# Designing a minibinder for a chemoreceptor zinc-binding domain

The target was a chemoreceptor zinc-binding domain-containing protein from Pseudomonadota.

Target sequence: MLKFLRFGRSPDSVLTTMTATTAAEIEAEVRRLDIDAAIAAEESWKVRLDAYLAGKSTEDFRPEVICFDDRCELGKWLHGPGRARLGKYTSFKLLVAEHKNFHYHASNVVSFVESGRLDKAVNLLTTDFERSSARVVELLNLLREP

Starting binder: VSDDDDDIERIFFILRLALEMLLDVLVKNADDDDDDDDDDDDDDFFKFLIEIVEEAAGELIKIIKKQ

Here is the predicted structure of the unmutated complex.
Amino acid sequence: MLKFLRFGRSPDSVLTTMTATTAAEIEAEVRRLDIDAAIAAEESWKVRLDAYLAGKSTEDFRPEVICFDDRCELGKWLHGPGRARLGKYTSFKLLVAEHKNFHYHASNVVSFVESGRLDKAVNLLTTDFERSSARVVELLNLLREP
Amino acid sequence: VSDDDDDIERIFFILRLALEMLLDVLVKNADDDDDDDDDDDDDDFFKFLIEIVEEAAGELIKIIKKQ
């Protein structure tokens, strides 16, 4: 968590003014987010989309719903209480942006499948989607660190 | 003591992410065979990433001068 917050500004002036109370409030908010569950949910998307590409999924994937980054549990936290406590930090802004990209790519994978462009769907799933997924997980792991 | 090494590692981590995301944006825009007519968000995102790269470079310069 502290490493997640320390990027930016002057570390000598900004970080040394963070009080124990402020640090405790941020830590309490981060603890309300189940980071392990968030990572598992992000990783489950790859498995579910692989099954969808293989024609083995019974899920009703709707690109117009999937593209919204504020409806999953991580997204609700990022756009709500997480933003309230951590929104000014650069690492948090990157996490929000990568999470949005992740949903955008997942939505486009489904759109390519529905339009019969399976080669583009596979390429997107193994390139842009995978990169966004990996960067979200990296930032969540940084947030989880003490 | 080890805080400077941790700070440098974090800055390079953020810089790598920002540069990769910038590359993704530039490659998508250069392709131009897509339907991205409503990419006002992409311009704001591009500017945001540029600001992050500038901030990361500034932090590295501060660490170098501190040494």

All structures and binding outcomes here were computed, and however reasonable they seem, none was measured.

## The first helix and the facing I52

Candidate 1 combined R10E and E20S and tied with the starting design by the score. Binder R10 had lain against target K3 and the like-charged R6, while binder E20 had formed a salt bridge with target R135. Removing a repulsion may have offset losing an attraction, but the variant could not be placed reliably, and neither substitution was kept.

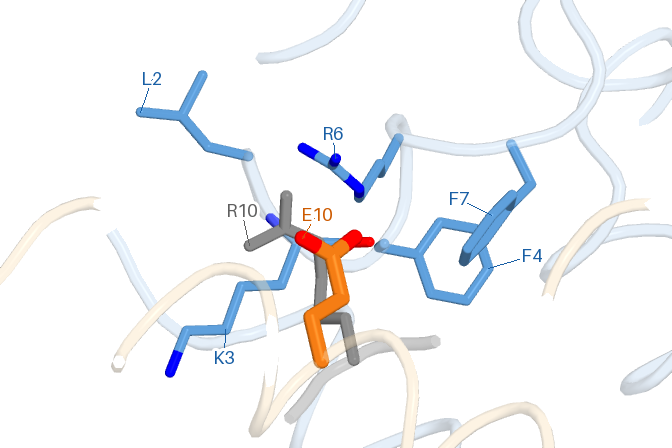
R10E near target K3, R6 and F7, with the old side chain in gray, the new one in orange and target residues in blue. The close-ups each come from a single predicted structure, whose polar contacts are dashed; some don't hold up in repeat predictions, and the text doesn't count them.

Candidate 2, I52L, was inferior by the score. On the binder's second helix, I52 had rested against target T90 and L94. Leucine is equally hydrophobic but branches farther from the backbone. With the variant's pose uncertain, the contacts offered no explanation.

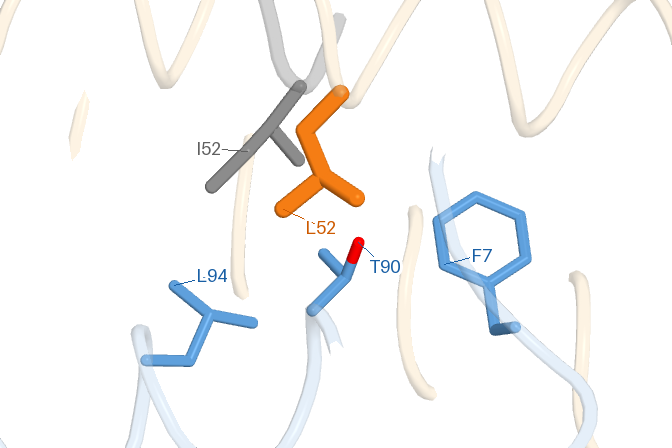
I52L beside target F7, T90 and L94.

Candidate 3 carried D3E and left the score essentially unchanged. Neither acid had lasting contact with the target from this position near the binder's N-terminus. The starting design remained the current lead.

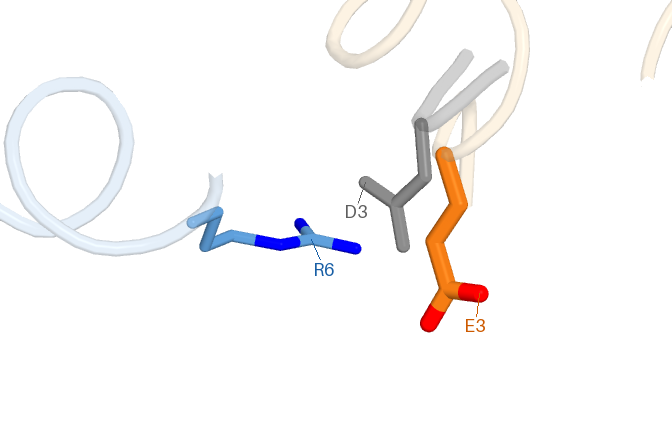
D3E with target R6.

Candidate 4 introduced I14E and proved superior by the score. In the first helix, I14 had touched target F7 and L94. The glutamate lay against T90 and L94 and hydrogen-bonded to both the side chain and backbone of S91, suggesting that this site rewarded a polar tip on a carbon stem.

The pose also shifted: binder D7 lost its salt bridge to target R6, and binder R10 moved away from target K3 and R6. This design became the current lead.

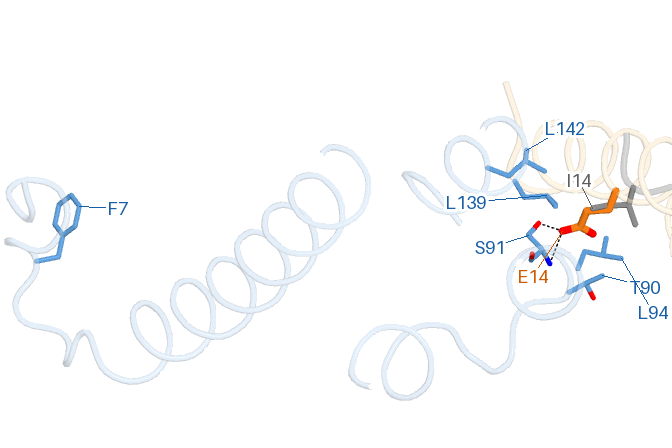
I14E among target F7, T90, S91 and L94.

## Around target R131 and R135

Candidate 5 paired E20Y with I52V and was far inferior by the score. Tyrosine removed the charge that had paired with target R135, and valine shortened the side chain facing target T90 and L94. Either could have mattered, but no dependable pose emerged to help separate them.

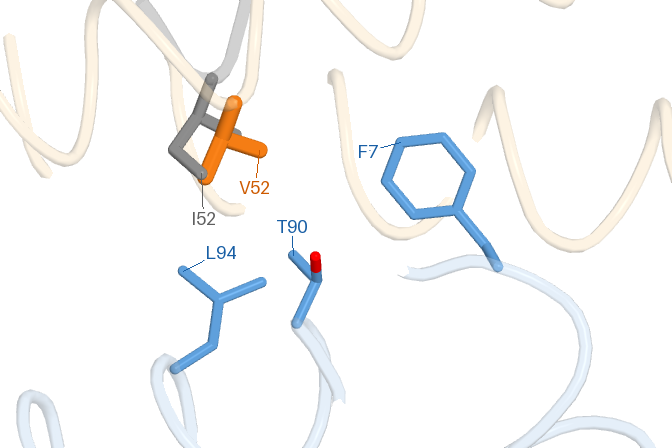
I52V near target T90 and L94.

Candidate 6, with F13Y and M21A, came out level by the score. Binder Y13 kept the ring's contacts with target E138 and L142 and added a hydrogen bond to E138. Binder M21 had reached target A97, E98 and R135, whereas alanine touched only R135.

Elsewhere, binder D24 and F48 gained contact with target R131 and A97, respectively, but binder E20 lost its salt bridge. Gains and losses may have cancelled, and the current lead stood.

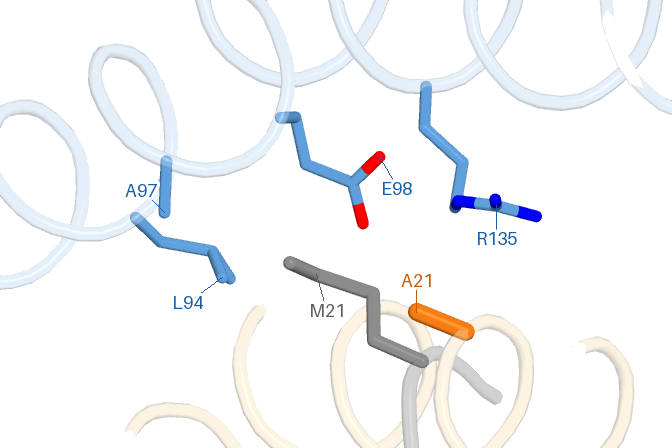
M21A facing target A97, E98 and R135.

Candidate 7 made the substitution D24L and was inferior by the score, by a wide margin. In the first helix, D24 had formed salt bridges with target R131 and R135. The variant had no reliable pose, but leucine cannot pair with arginine's charge, so the lost bridges were the likely cause.

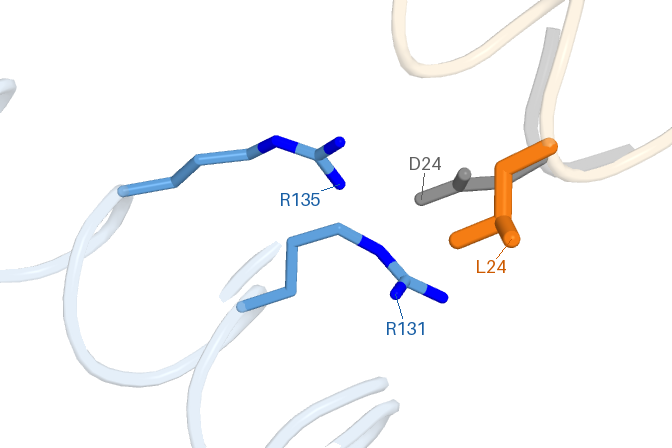
D24L laid onto the earlier design's pose, beside target R131 and R135.

## From target N101 to L139

Candidate 8, F45Q, was far superior by the score. On the second helix, F45 had leaned on target A97, while the glutamine hydrogen-bonded to target N101. Binder F48 now covered A97, and binder A18 and M21 gained contact with target L94.

An amide can both donate and accept hydrogen bonds, making it a natural partner for asparagine. That pairing and the closer fit nearby plausibly explained the gain. Q45 joined E14 in the current lead.

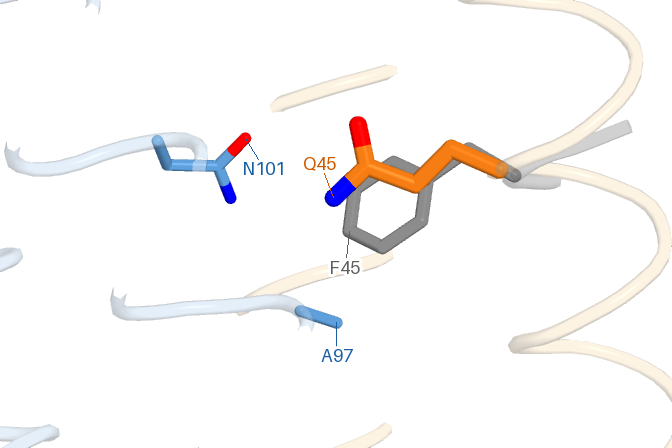
F45Q next to target A97 and N101.

Candidate 9 brought together L17I and I50V and ranked as superior by the score. In the first helix, I17 touched the same target residues as leucine had: R135, E138 and L139. Binder position 50 had no persistent contact before or after.

Binder E20 gained packing against target R135, while binder M21 lost target L94. A better fit around R135 was possible, but neither substitution was tested alone. Both were carried forward.

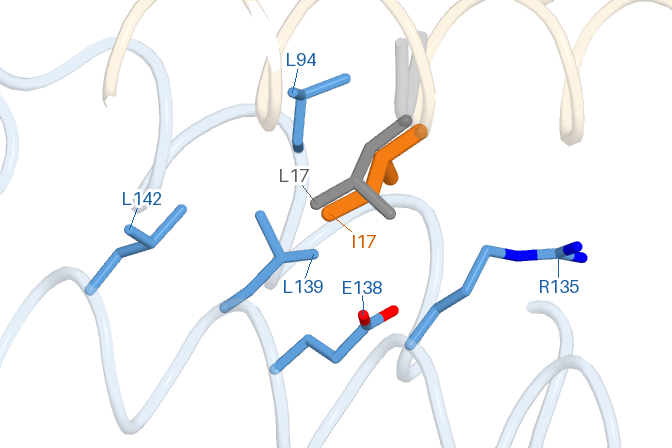
L17I against target R135, E138 and L139.

## The second helix and the surface around target L94

With D39A, candidate 10 matched the current lead by the score. Neither aspartate nor alanine engaged the target from this early part of the second helix, which probably explained why removing the charge mattered little.

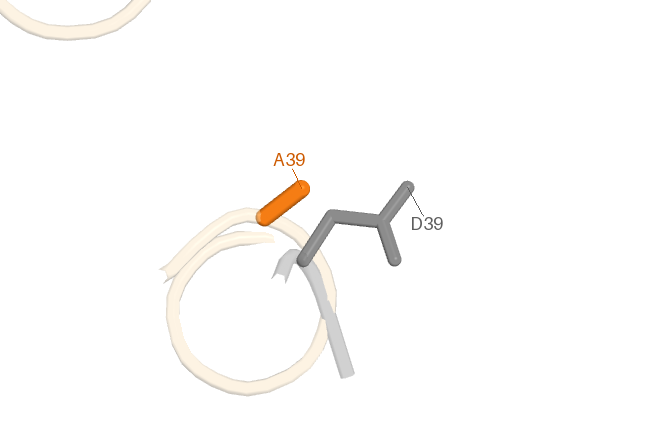
D39A, with no target residue close enough to be drawn.

Candidate 11, E51D, also made no real difference by the score. It shortened an acidic side chain that, although next to binder I52 in sequence, had no stable target contact in either form. Neither D39A nor E51D was retained.

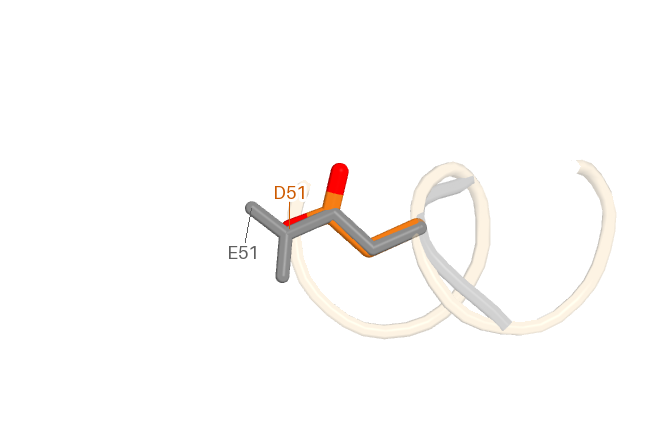
E51D, with no target residue within drawing range.

Candidate 12 joined I11K to I52L and finished even by the score. Binder position 11 stayed out of regular contact, while L52 kept target L94 and traded T90 for K93. Binder E55 gained a hydrogen bond to target T90, and binder R10 and M21 picked up target L142 and L94, respectively. However, binder E14 and F48 both lost L94.

I52L alone had been inferior in the starting design, so its effect apparently depended on the surrounding sequence. The current lead was unchanged.

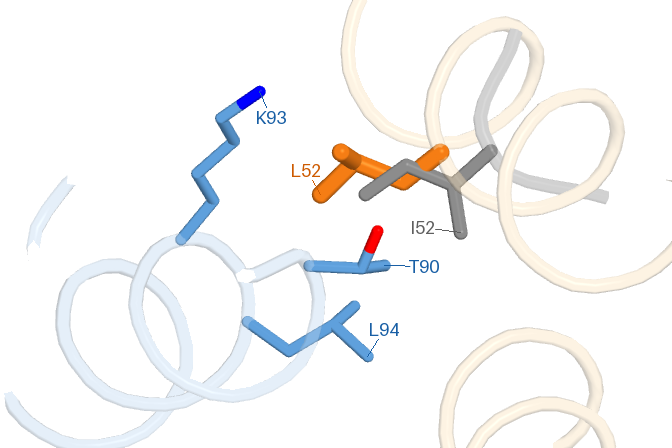
I52L among target T90, K93 and L94.

For candidate 13 the substitution was L49F, and the result was inferior by the score. Binder L49 had only grazed target L94, whereas phenylalanine pressed against L94 and A97. Meanwhile, binder Q45 lost its hydrogen bond to N101, binder F48 lost L94, and binder I52 lost T90. The larger ring seemed to win its contacts by displacing its neighbors.

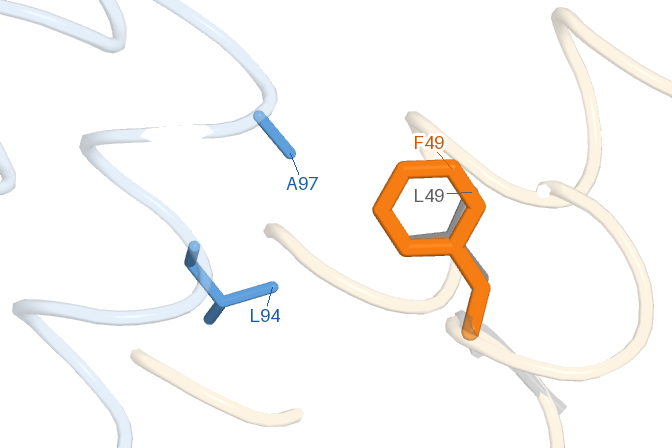
L49F against target L94 and A97.

## The acidic stretches and the first helix

Candidate 14 combined D3E with D43K and was on a par with the current lead by the score. Neither binder position held a target contact before or after, consistent with even a charge reversal having little effect. Neither change was kept.

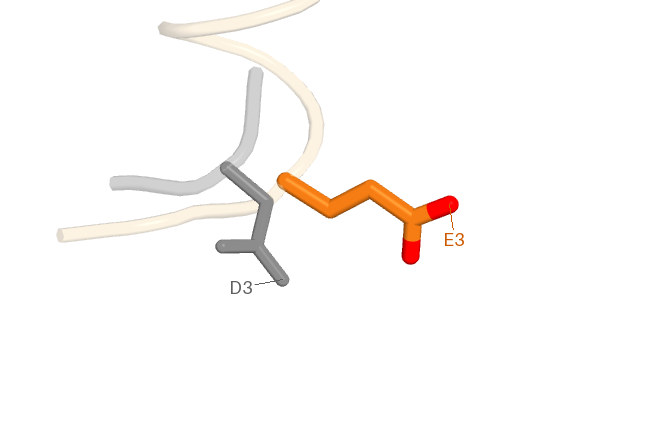
D3E, with no target residue near enough to appear.

Candidate 15 carried I17M and E20R and was inferior by the score. Binder M17 kept isoleucine's contacts and also reached target L94. Binder R20 formed a salt bridge with target E138, but put a positive charge beside R135, which glutamate had attracted. Binder M21 also lost contact with R135. Repulsion was a plausible cause, although the methionine substitution could have contributed.

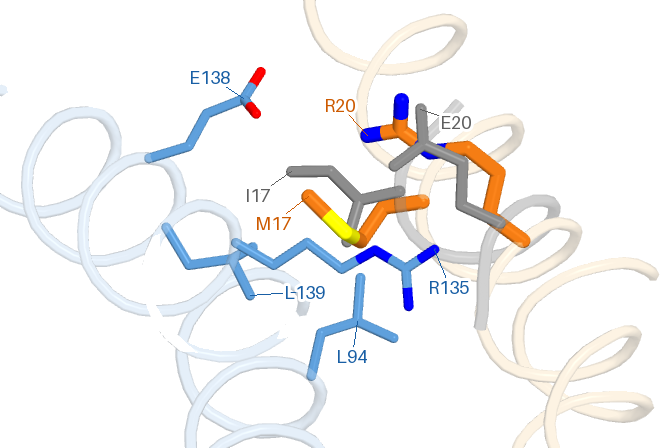
I17M and E20R near target L94, R135, E138 and L139.

Candidate 16, R10F, turned out inferior by the score. Binder R10 had just brushed target L142, while the ring contacted target K3, F4, F7 and L142. Binder I11 gained target F7, and binder F13 gained target E138 and L139, but binder I17 lost L139. That loss may have mattered, though the contacts did not clearly explain why broader packing fared worse.

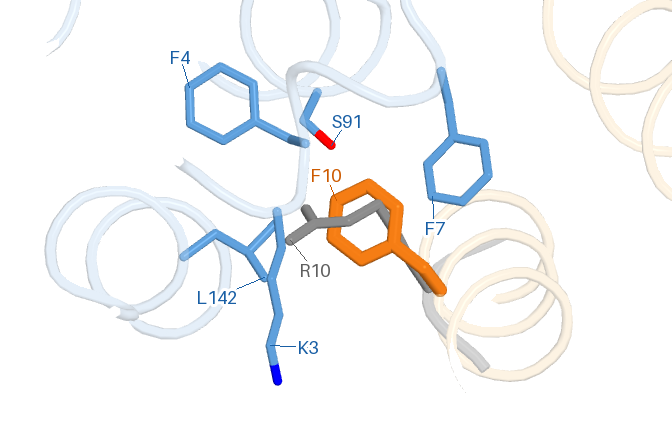
R10F near target K3, F4, F7 and L142, with the old binder laid onto the new pose.

## The interface as a whole

The best design overall was candidate 9, carrying I14E, L17I, F45Q and I50V. It was far superior to the start by the score, and its interface was predicted with confidence.

Final binder: VSDDDDDIERIFFELRIALEMLLDVLVKNADDDDDDDDDDDDDDQFKFLVEIVEEAAGELIKIIKKQ

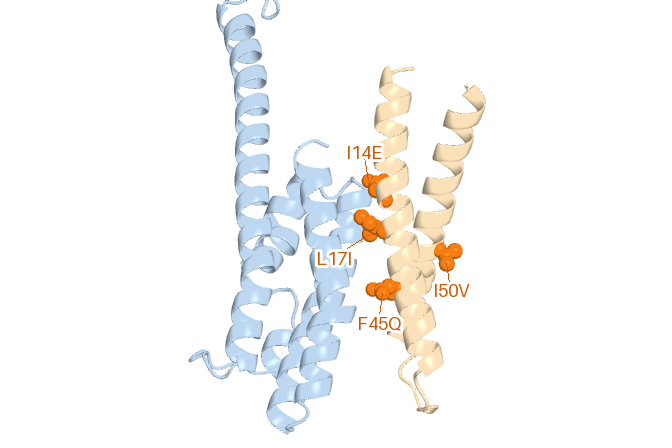
The final complex, with the target in pale blue, the binder in pale orange and side chains that differ from the start as orange spheres.

The predictions favored hydrophobic contacts supported by well-matched polar groups. Two binder positions did better with polar side chains than with the original hydrophobic ones: glutamate at 14, facing target S91, and glutamine at 45, facing target N101. An acid at binder position 24 paired with target R131 and R135. Binder E20 also paired with R135, and binder R16 with target E138, although the evidence for E20 came from combined substitutions and R16 was never varied.

The nonpolar contacts came from binder F13 on target L142, I17 on R135, E138 and L139, and M21 on A97, E98 and R135. Binder F48 and I52 covered the surface around target L94. Outside the interface, binder positions 3, 39, 43 and 51 tolerated the changes tried.

The predictions argued against replacing binder D24 with a hydrophobic residue, against phenylalanine at binder positions 10 or 49, and more tentatively against a positive charge beside target R135. They favored side chains that suited their partners while preserving the key contacts nearby.